Interviewer: The binder covers a patch of loops, helices and a little strand, mixing aromatic and charged side chains, on a cyanobacterial gamma-glutamylcyclotransferase AIG2-like domain-containing protein.

The target is: MQSINVFVYGTLKPDESNYFLCADRVISSKPAIVQAELYHLPFNYPAIVPGDARTYGYLLTFDDAAILEILDEYEQHEPEVIAPFGSDNDYARQEIEVFNLEGHALGSAWVYVMSLKQIDRLGGIRIPSGVWSKKDFTECQERDLNS

The starting 72-residue minibinder is: NEEIDRLMEKAEKLLDKIKEKGNIKDYSRMRRYFILIYIILREEGASEEGMEAVQEYFETADKEAQKILKAQ

What is the evidence here?

Designer: Every structure and outcome is a computed prediction, with no binding measurements behind it. Each step builds on the best design so far, the reference, and is compared with it.

Interviewer: In the binder's second helix, Leu36 and Ile39 touch target Phe85 and Leu122, while Glu43 forms a salt bridge with target Arg121. Is L36V/I39R/E43N worth synthesizing for tighter binding?

Designer: No, it is predicted to bind worse. Val36 shifts to target Ile82, the salt bridge disappears, and Arg39 sits beside target Arg121, probably replacing attraction with repulsion.

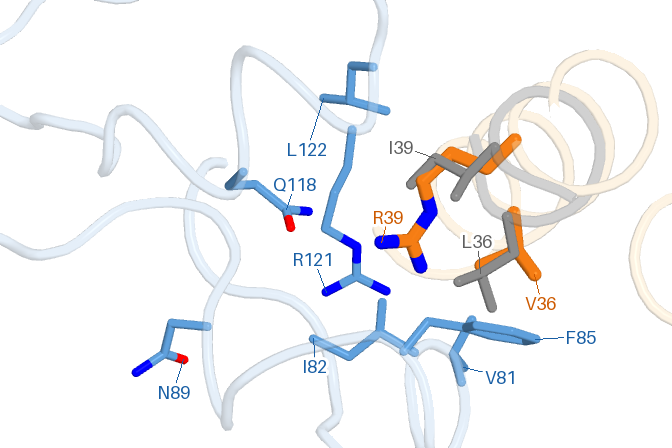
I39R and L36V near target Ile82, Phe85, Arg121 and Leu122, with old side chains gray, new ones orange and target residues blue. Dashes in these pictures mark polar contacts in a single prediction; the description keeps to bonds found in a majority of the models.

Interviewer: Binder Arg32 rests against target Gln76 and Ile82, while Glu59 has no lasting contact. Which binds more tightly, R32V/E59S or the reference?

Designer: Neither; the predictions look equivalent, so the reference stays. Val32 meets target His77 and Val81, and binder Arg29 pairs with target Glu80, perhaps compensating.

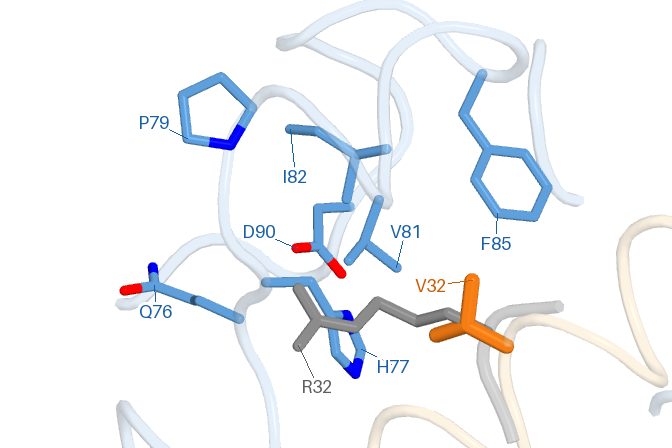
R32V near target Gln76, His77, Val81 and Ile82.

Interviewer: Binder Glu3 grazes target Phe85, Ser28 hydrogen-bonds to the target backbone at Glu73 and Tyr74, and Ile35 touches target Phe43. Does E3F/S28L/I35L weaken binding?

Designer: Yes, the predicted loss is large. No reliable bound arrangement emerges, so contacts cannot tell us which substitution is responsible.

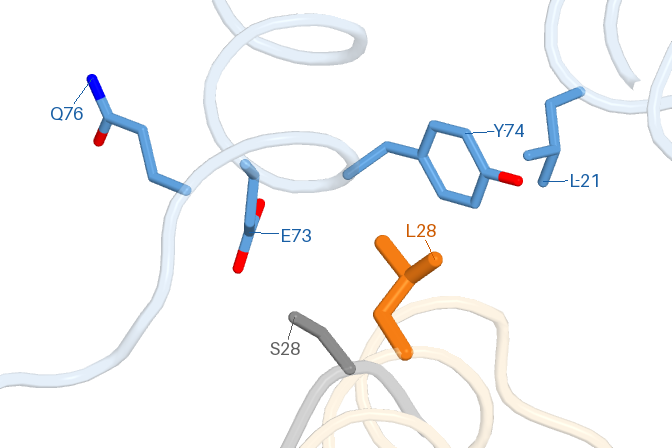
S28L near target Glu73 and Tyr74.

Interviewer: Binder Ile35 and, in the third helix, Gln55 both touch target Phe43. Does I35N/Q55I improve on the reference?

Designer: Yes, predicted binding improves, and both substitutions carry forward. Asn35 hydrogen-bonds to target Tyr45 and Asp90, while Ile55 lies against target Phe43. An amide plausibly suits those polar partners and a hydrocarbon the ring, though their contributions cannot be separated.

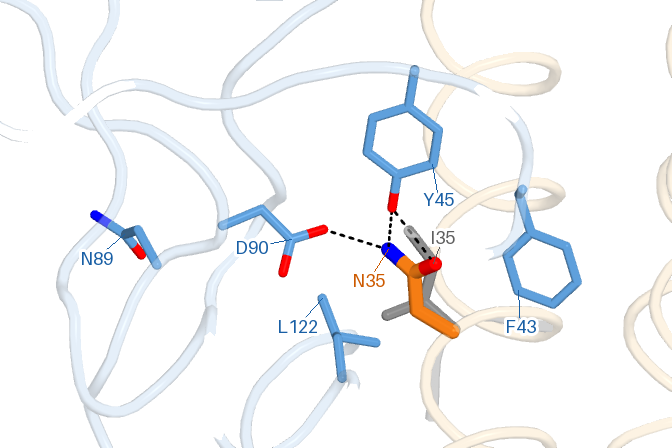
I35N near target Phe43, Tyr45 and Asp90.

Interviewer: Binder Tyr38 contacts target Pro42, Phe43 and Leu122; Arg42 hydrogen-bonds to the target backbone at Asp120 and Arg121; Lys70 touches target Phe20. Does Y38V/R42K/K70I tighten or loosen the modelled complex?

Designer: It loosens it greatly. Ile70 still meets target Phe20, but Val38 reaches only target Pro42, and Lys42 loses the backbone bonds. Both the aromatic ring and arginine's branched hydrogen-bonding head may be missed.

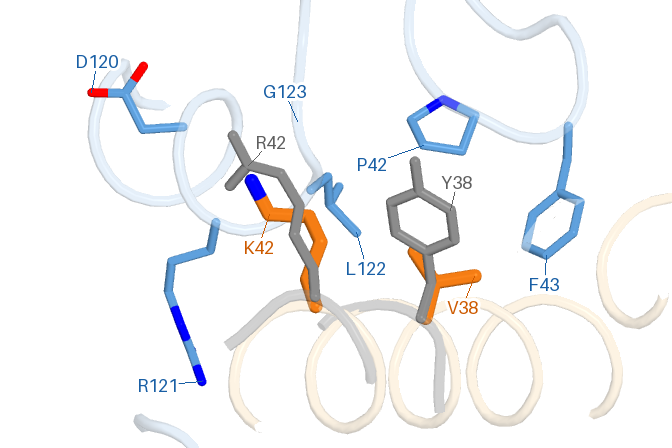
R42K and Y38V near target Pro42, Phe43, Asp120 and Arg121.

Interviewer: R42M/L69R replaces that same arginine and binder Leu69, which leans on target Phe20. Is it worth making?

Designer: No, it is expected to bind far worse, and the binder cannot be placed with confidence. Methionine cannot donate arginine's hydrogen bonds, a possible cause, but the new charge at position 69 could also matter.

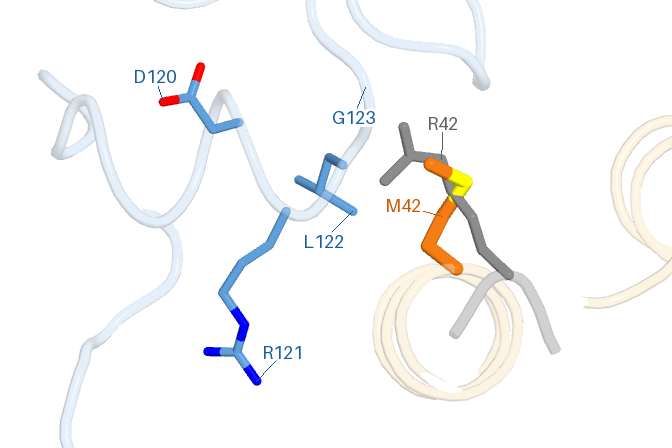
R42M near target Asp120 and Arg121.

Interviewer: Binder Gln66, in the third helix, hydrogen-bonds to target Asn18. Which binds more tightly, Q66R or the reference?

Designer: The prediction favors Q66R, which becomes the reference. Arg66 lies along target Ser17 and Phe20, and that packing may outweigh the nearby positive charge of target Lys134.

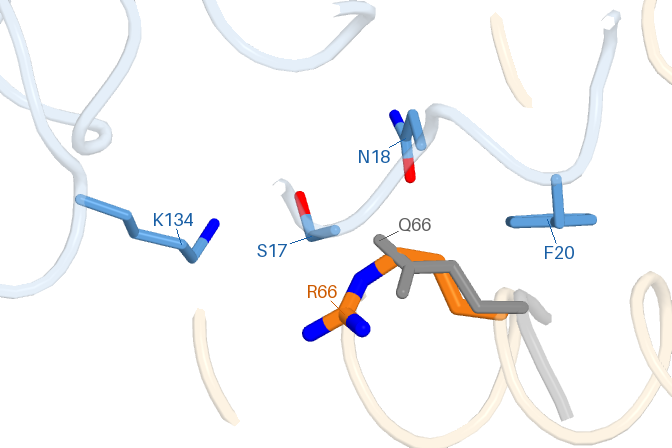
Q66R near target Ser17, Asn18, Phe20 and Lys134.

Interviewer: Binder Tyr27 hydrogen-bonds to target Asn18 and touches target Tyr74, Ser28 has its backbone partners, and Arg29 now lacks a stable contact. Does Y27W/S28A/R29Q weaken binding?

Designer: No, it strengthens predicted binding, and all three are kept. Trp27 spans target Phe20, Leu21 and Tyr74; Ala28 touches target Tyr74; Gln29 hydrogen-bonds to the target's Glu80 and Glu78 backbone. Broader hydrophobic cover and new polar contacts probably repay the lost bonds.

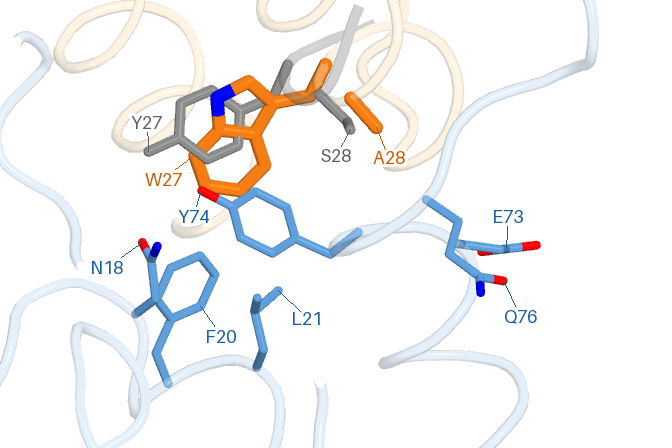
Y27W and S28A near target Phe20, Leu21 and Tyr74.

Interviewer: Binder Lys25 touches target Glu73 and pairs with target Glu78, while Phe58 meets target Phe43. Does K25Q/F58M improve binding?

Designer: No, modelled binding declines. Met58 still reaches target Phe43, but Gln25 loses the salt bridge. Removing a positive charge beside this acidic stretch may hurt, as may losing the ring.

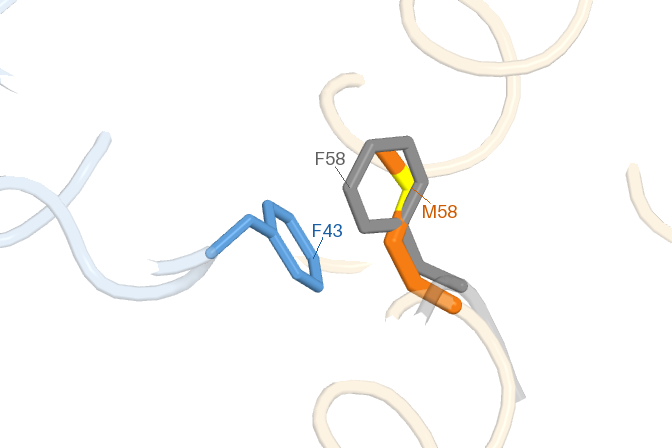
F58M beside target Phe43.

Interviewer: Binder Glu52, in the third helix, has no persistent target partner. Does E52K tighten or loosen the complex?

Designer: Neither; the modelled complex is about as tight, and the reference stands. Lys52 finds no partner either, probably explaining why charge reversal matters little.

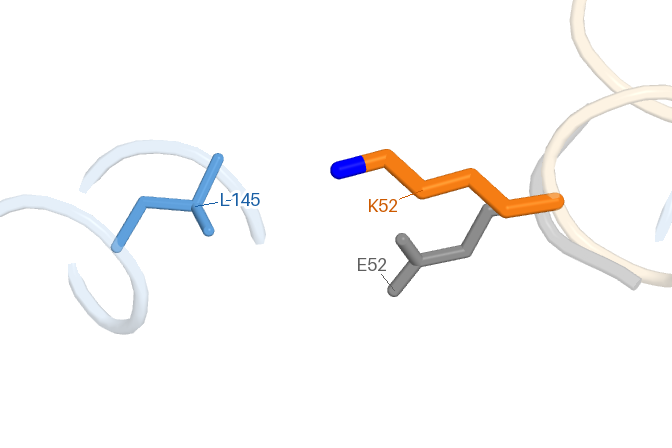
E52K with target Leu145.

Interviewer: Binder Val54 touches target Phe43. Is V54L worth synthesizing?

Designer: Probably not; predicted binding looks unchanged, so valine stays. Leucine touches the same ring, and its extra carbon apparently adds little.

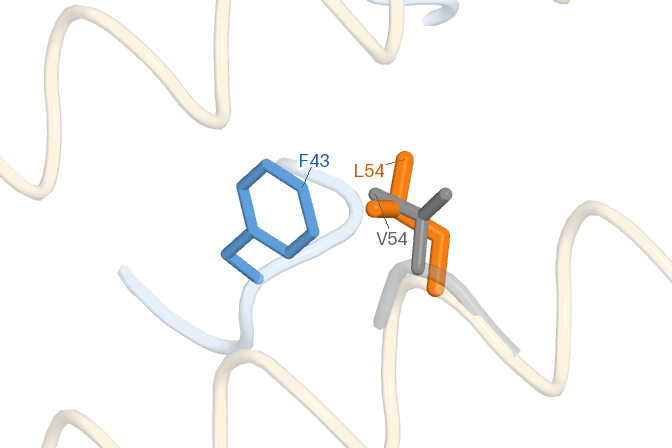
V54L beside target Phe43.

Interviewer: Binder Val54 and Phe58 share target Phe43, while Arg66 now contacts target Ser17, Asn18 and Phe20. Which binds more tightly, V54I/F58D/R66E or the reference?

Designer: The reference does, in the prediction. Ile54 and Glu66 only brush their partners, and Asp58 puts a charge against target Phe43. Poorer hydrophobic packing is a likely cause.

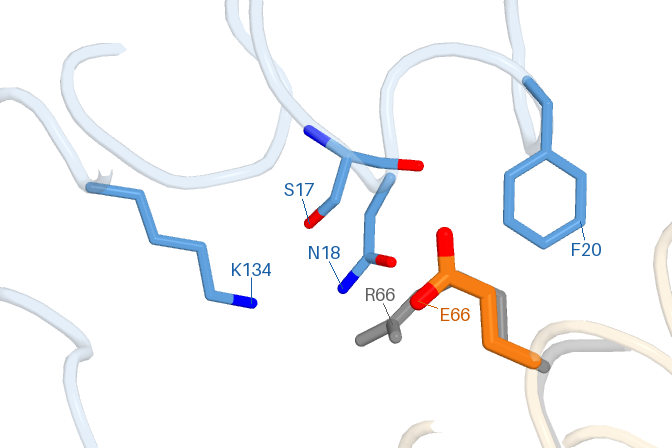
R66E near target Ser17, Asn18, Phe20 and Lys134.

Interviewer: Binder Trp27 covers its hydrophobic patch, while Arg31 touches target Tyr45 and hydrogen-bonds to target Tyr74 and Glu75. Does W27Y/R31H weaken binding?

Designer: Yes, computed binding weakens. Tyr27 regains target Asn18 but gives up target Phe20 and Leu21, and His31 holds no lasting contact. Both replacements may lack the necessary size or reach.

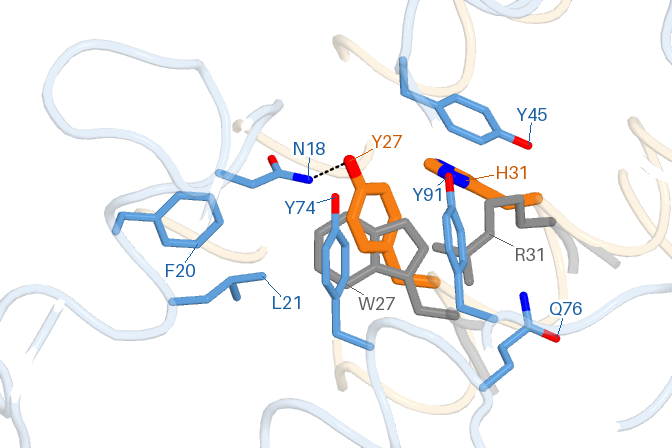
W27Y and R31H near target Asn18, Phe20, Tyr45 and Tyr74.

Interviewer: Binder Leu69 sits against target Phe20. Does L69I improve binding?

Designer: No, predicted binding is on a par, and leucine remains. Isoleucine keeps the contact, suggesting that either hydrophobic shape serves.

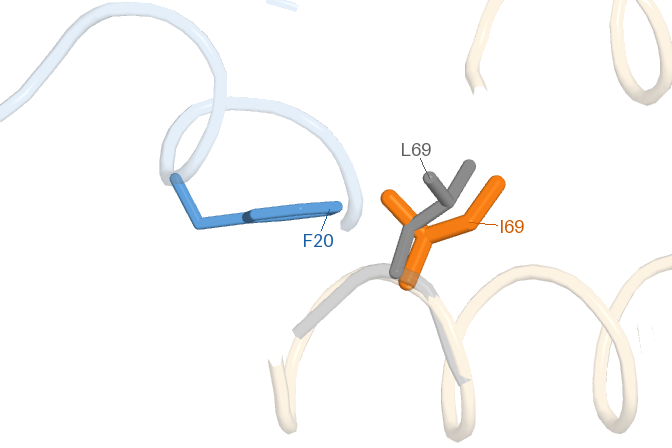
L69I beside target Phe20.

Interviewer: Binder Gly22 lies in a loop without a regular target contact. Does G22P tighten or loosen the complex?

Designer: Neither, as modelled, so glycine stays. Proline also stays clear of the target, and the loop seems to tolerate its rigidity.

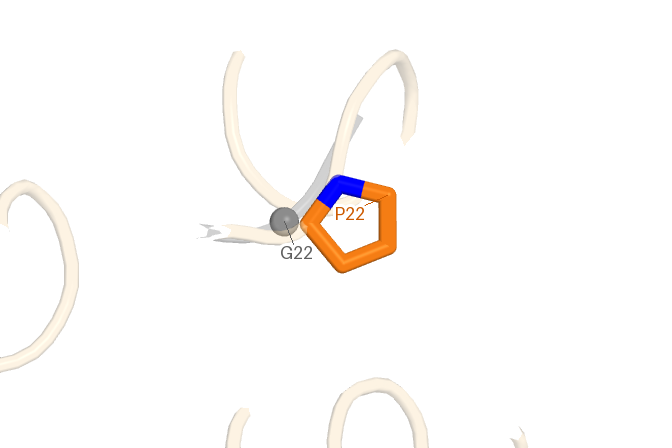
G22P, with no target residue close enough to draw.

Interviewer: Binder Tyr38 spans target Pro42, Phe43 and Leu122, and Phe58 also meets target Phe43. Is Y38I/F58I worth making?

Designer: No, it is predicted to bind worse. Both isoleucines touch target Phe43, but position 38 loses its other partners. Short branched chains probably cover this surface less well than rings.

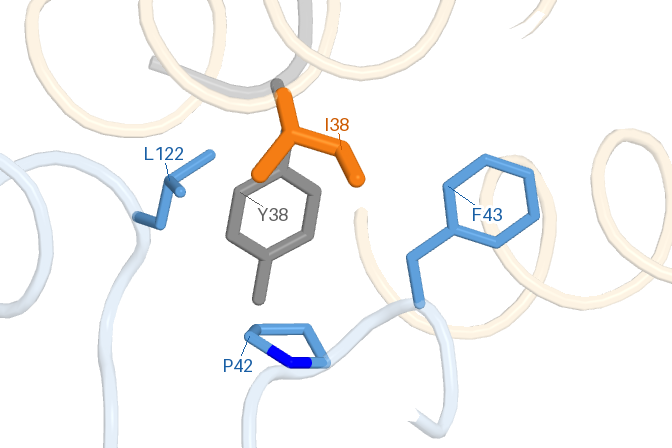
Y38I near target Pro42, Phe43 and Leu122.

Interviewer: Binder Arg66 lies along target Ser17 and Phe20 and hydrogen-bonds to target Asn18. Which binds more tightly, the reversion R66Q or the reference?

Designer: Neither; the predictions look equivalent, and arginine stays. Gln66 hydrogen-bonds to target Ser17 and Asn18 and now reaches target Phe20 too. Arginine's earlier advantage thus seems to depend on the surrounding sequence.

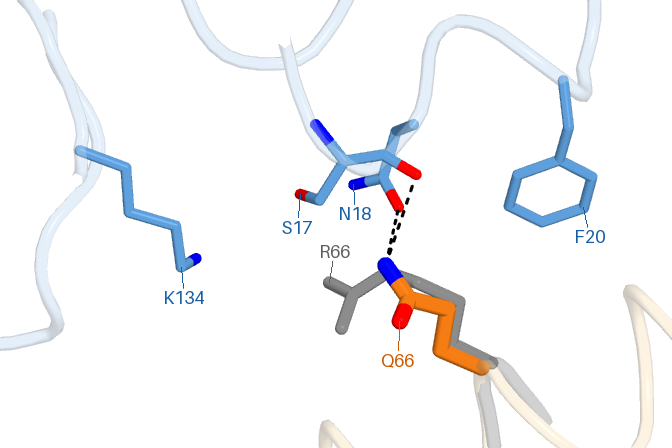
R66Q near target Ser17, Asn18 and Phe20.

Interviewer: Which design is best overall?

Designer: The one carrying Y27W/S28A/R29Q/I35N/Q55I/Q66R, which is predicted to be far better than the start, with a confidently modelled interface.

Its sequence is: NEEIDRLMEKAEKLLDKIKEKGNIKDWAQMRRYFNLIYIILREEGASEEGMEAVIEYFETADKEARKILKAQ

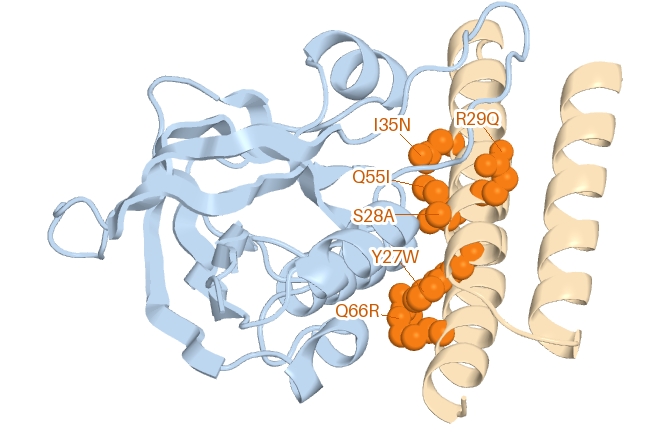
The final complex, with the target pale blue, the binder pale orange and side chains that differ from the start as orange spheres.

Interviewer: What does this target want from a binder?

Designer: The predictions favor hydrophobic cover over two patches. Target Phe43 is surrounded by binder Phe34, Tyr38, Val54, Ile55 and Phe58. Around target Phe20, they favor tryptophan at binder position 27, leucine or isoleucine at 69, and arginine or glutamine at 66, with a small residue at 28 beside target Tyr74.

They also favor matched polar groups along the second helix: Arg31 and Arg42 for the target backbone, Asn35 for target Tyr45 and Asp90, Lys25 and Gln29 for target Glu78 and Glu80, and Glu43 for target Arg121.

The predictions argue against shrinking the binder's rings at 27, 38 and 58, replacing its arginines at 31 and 42, adding bulk at 28, or placing positive charge beside target Arg121. Those warnings come from combined substitutions, so each is an inference.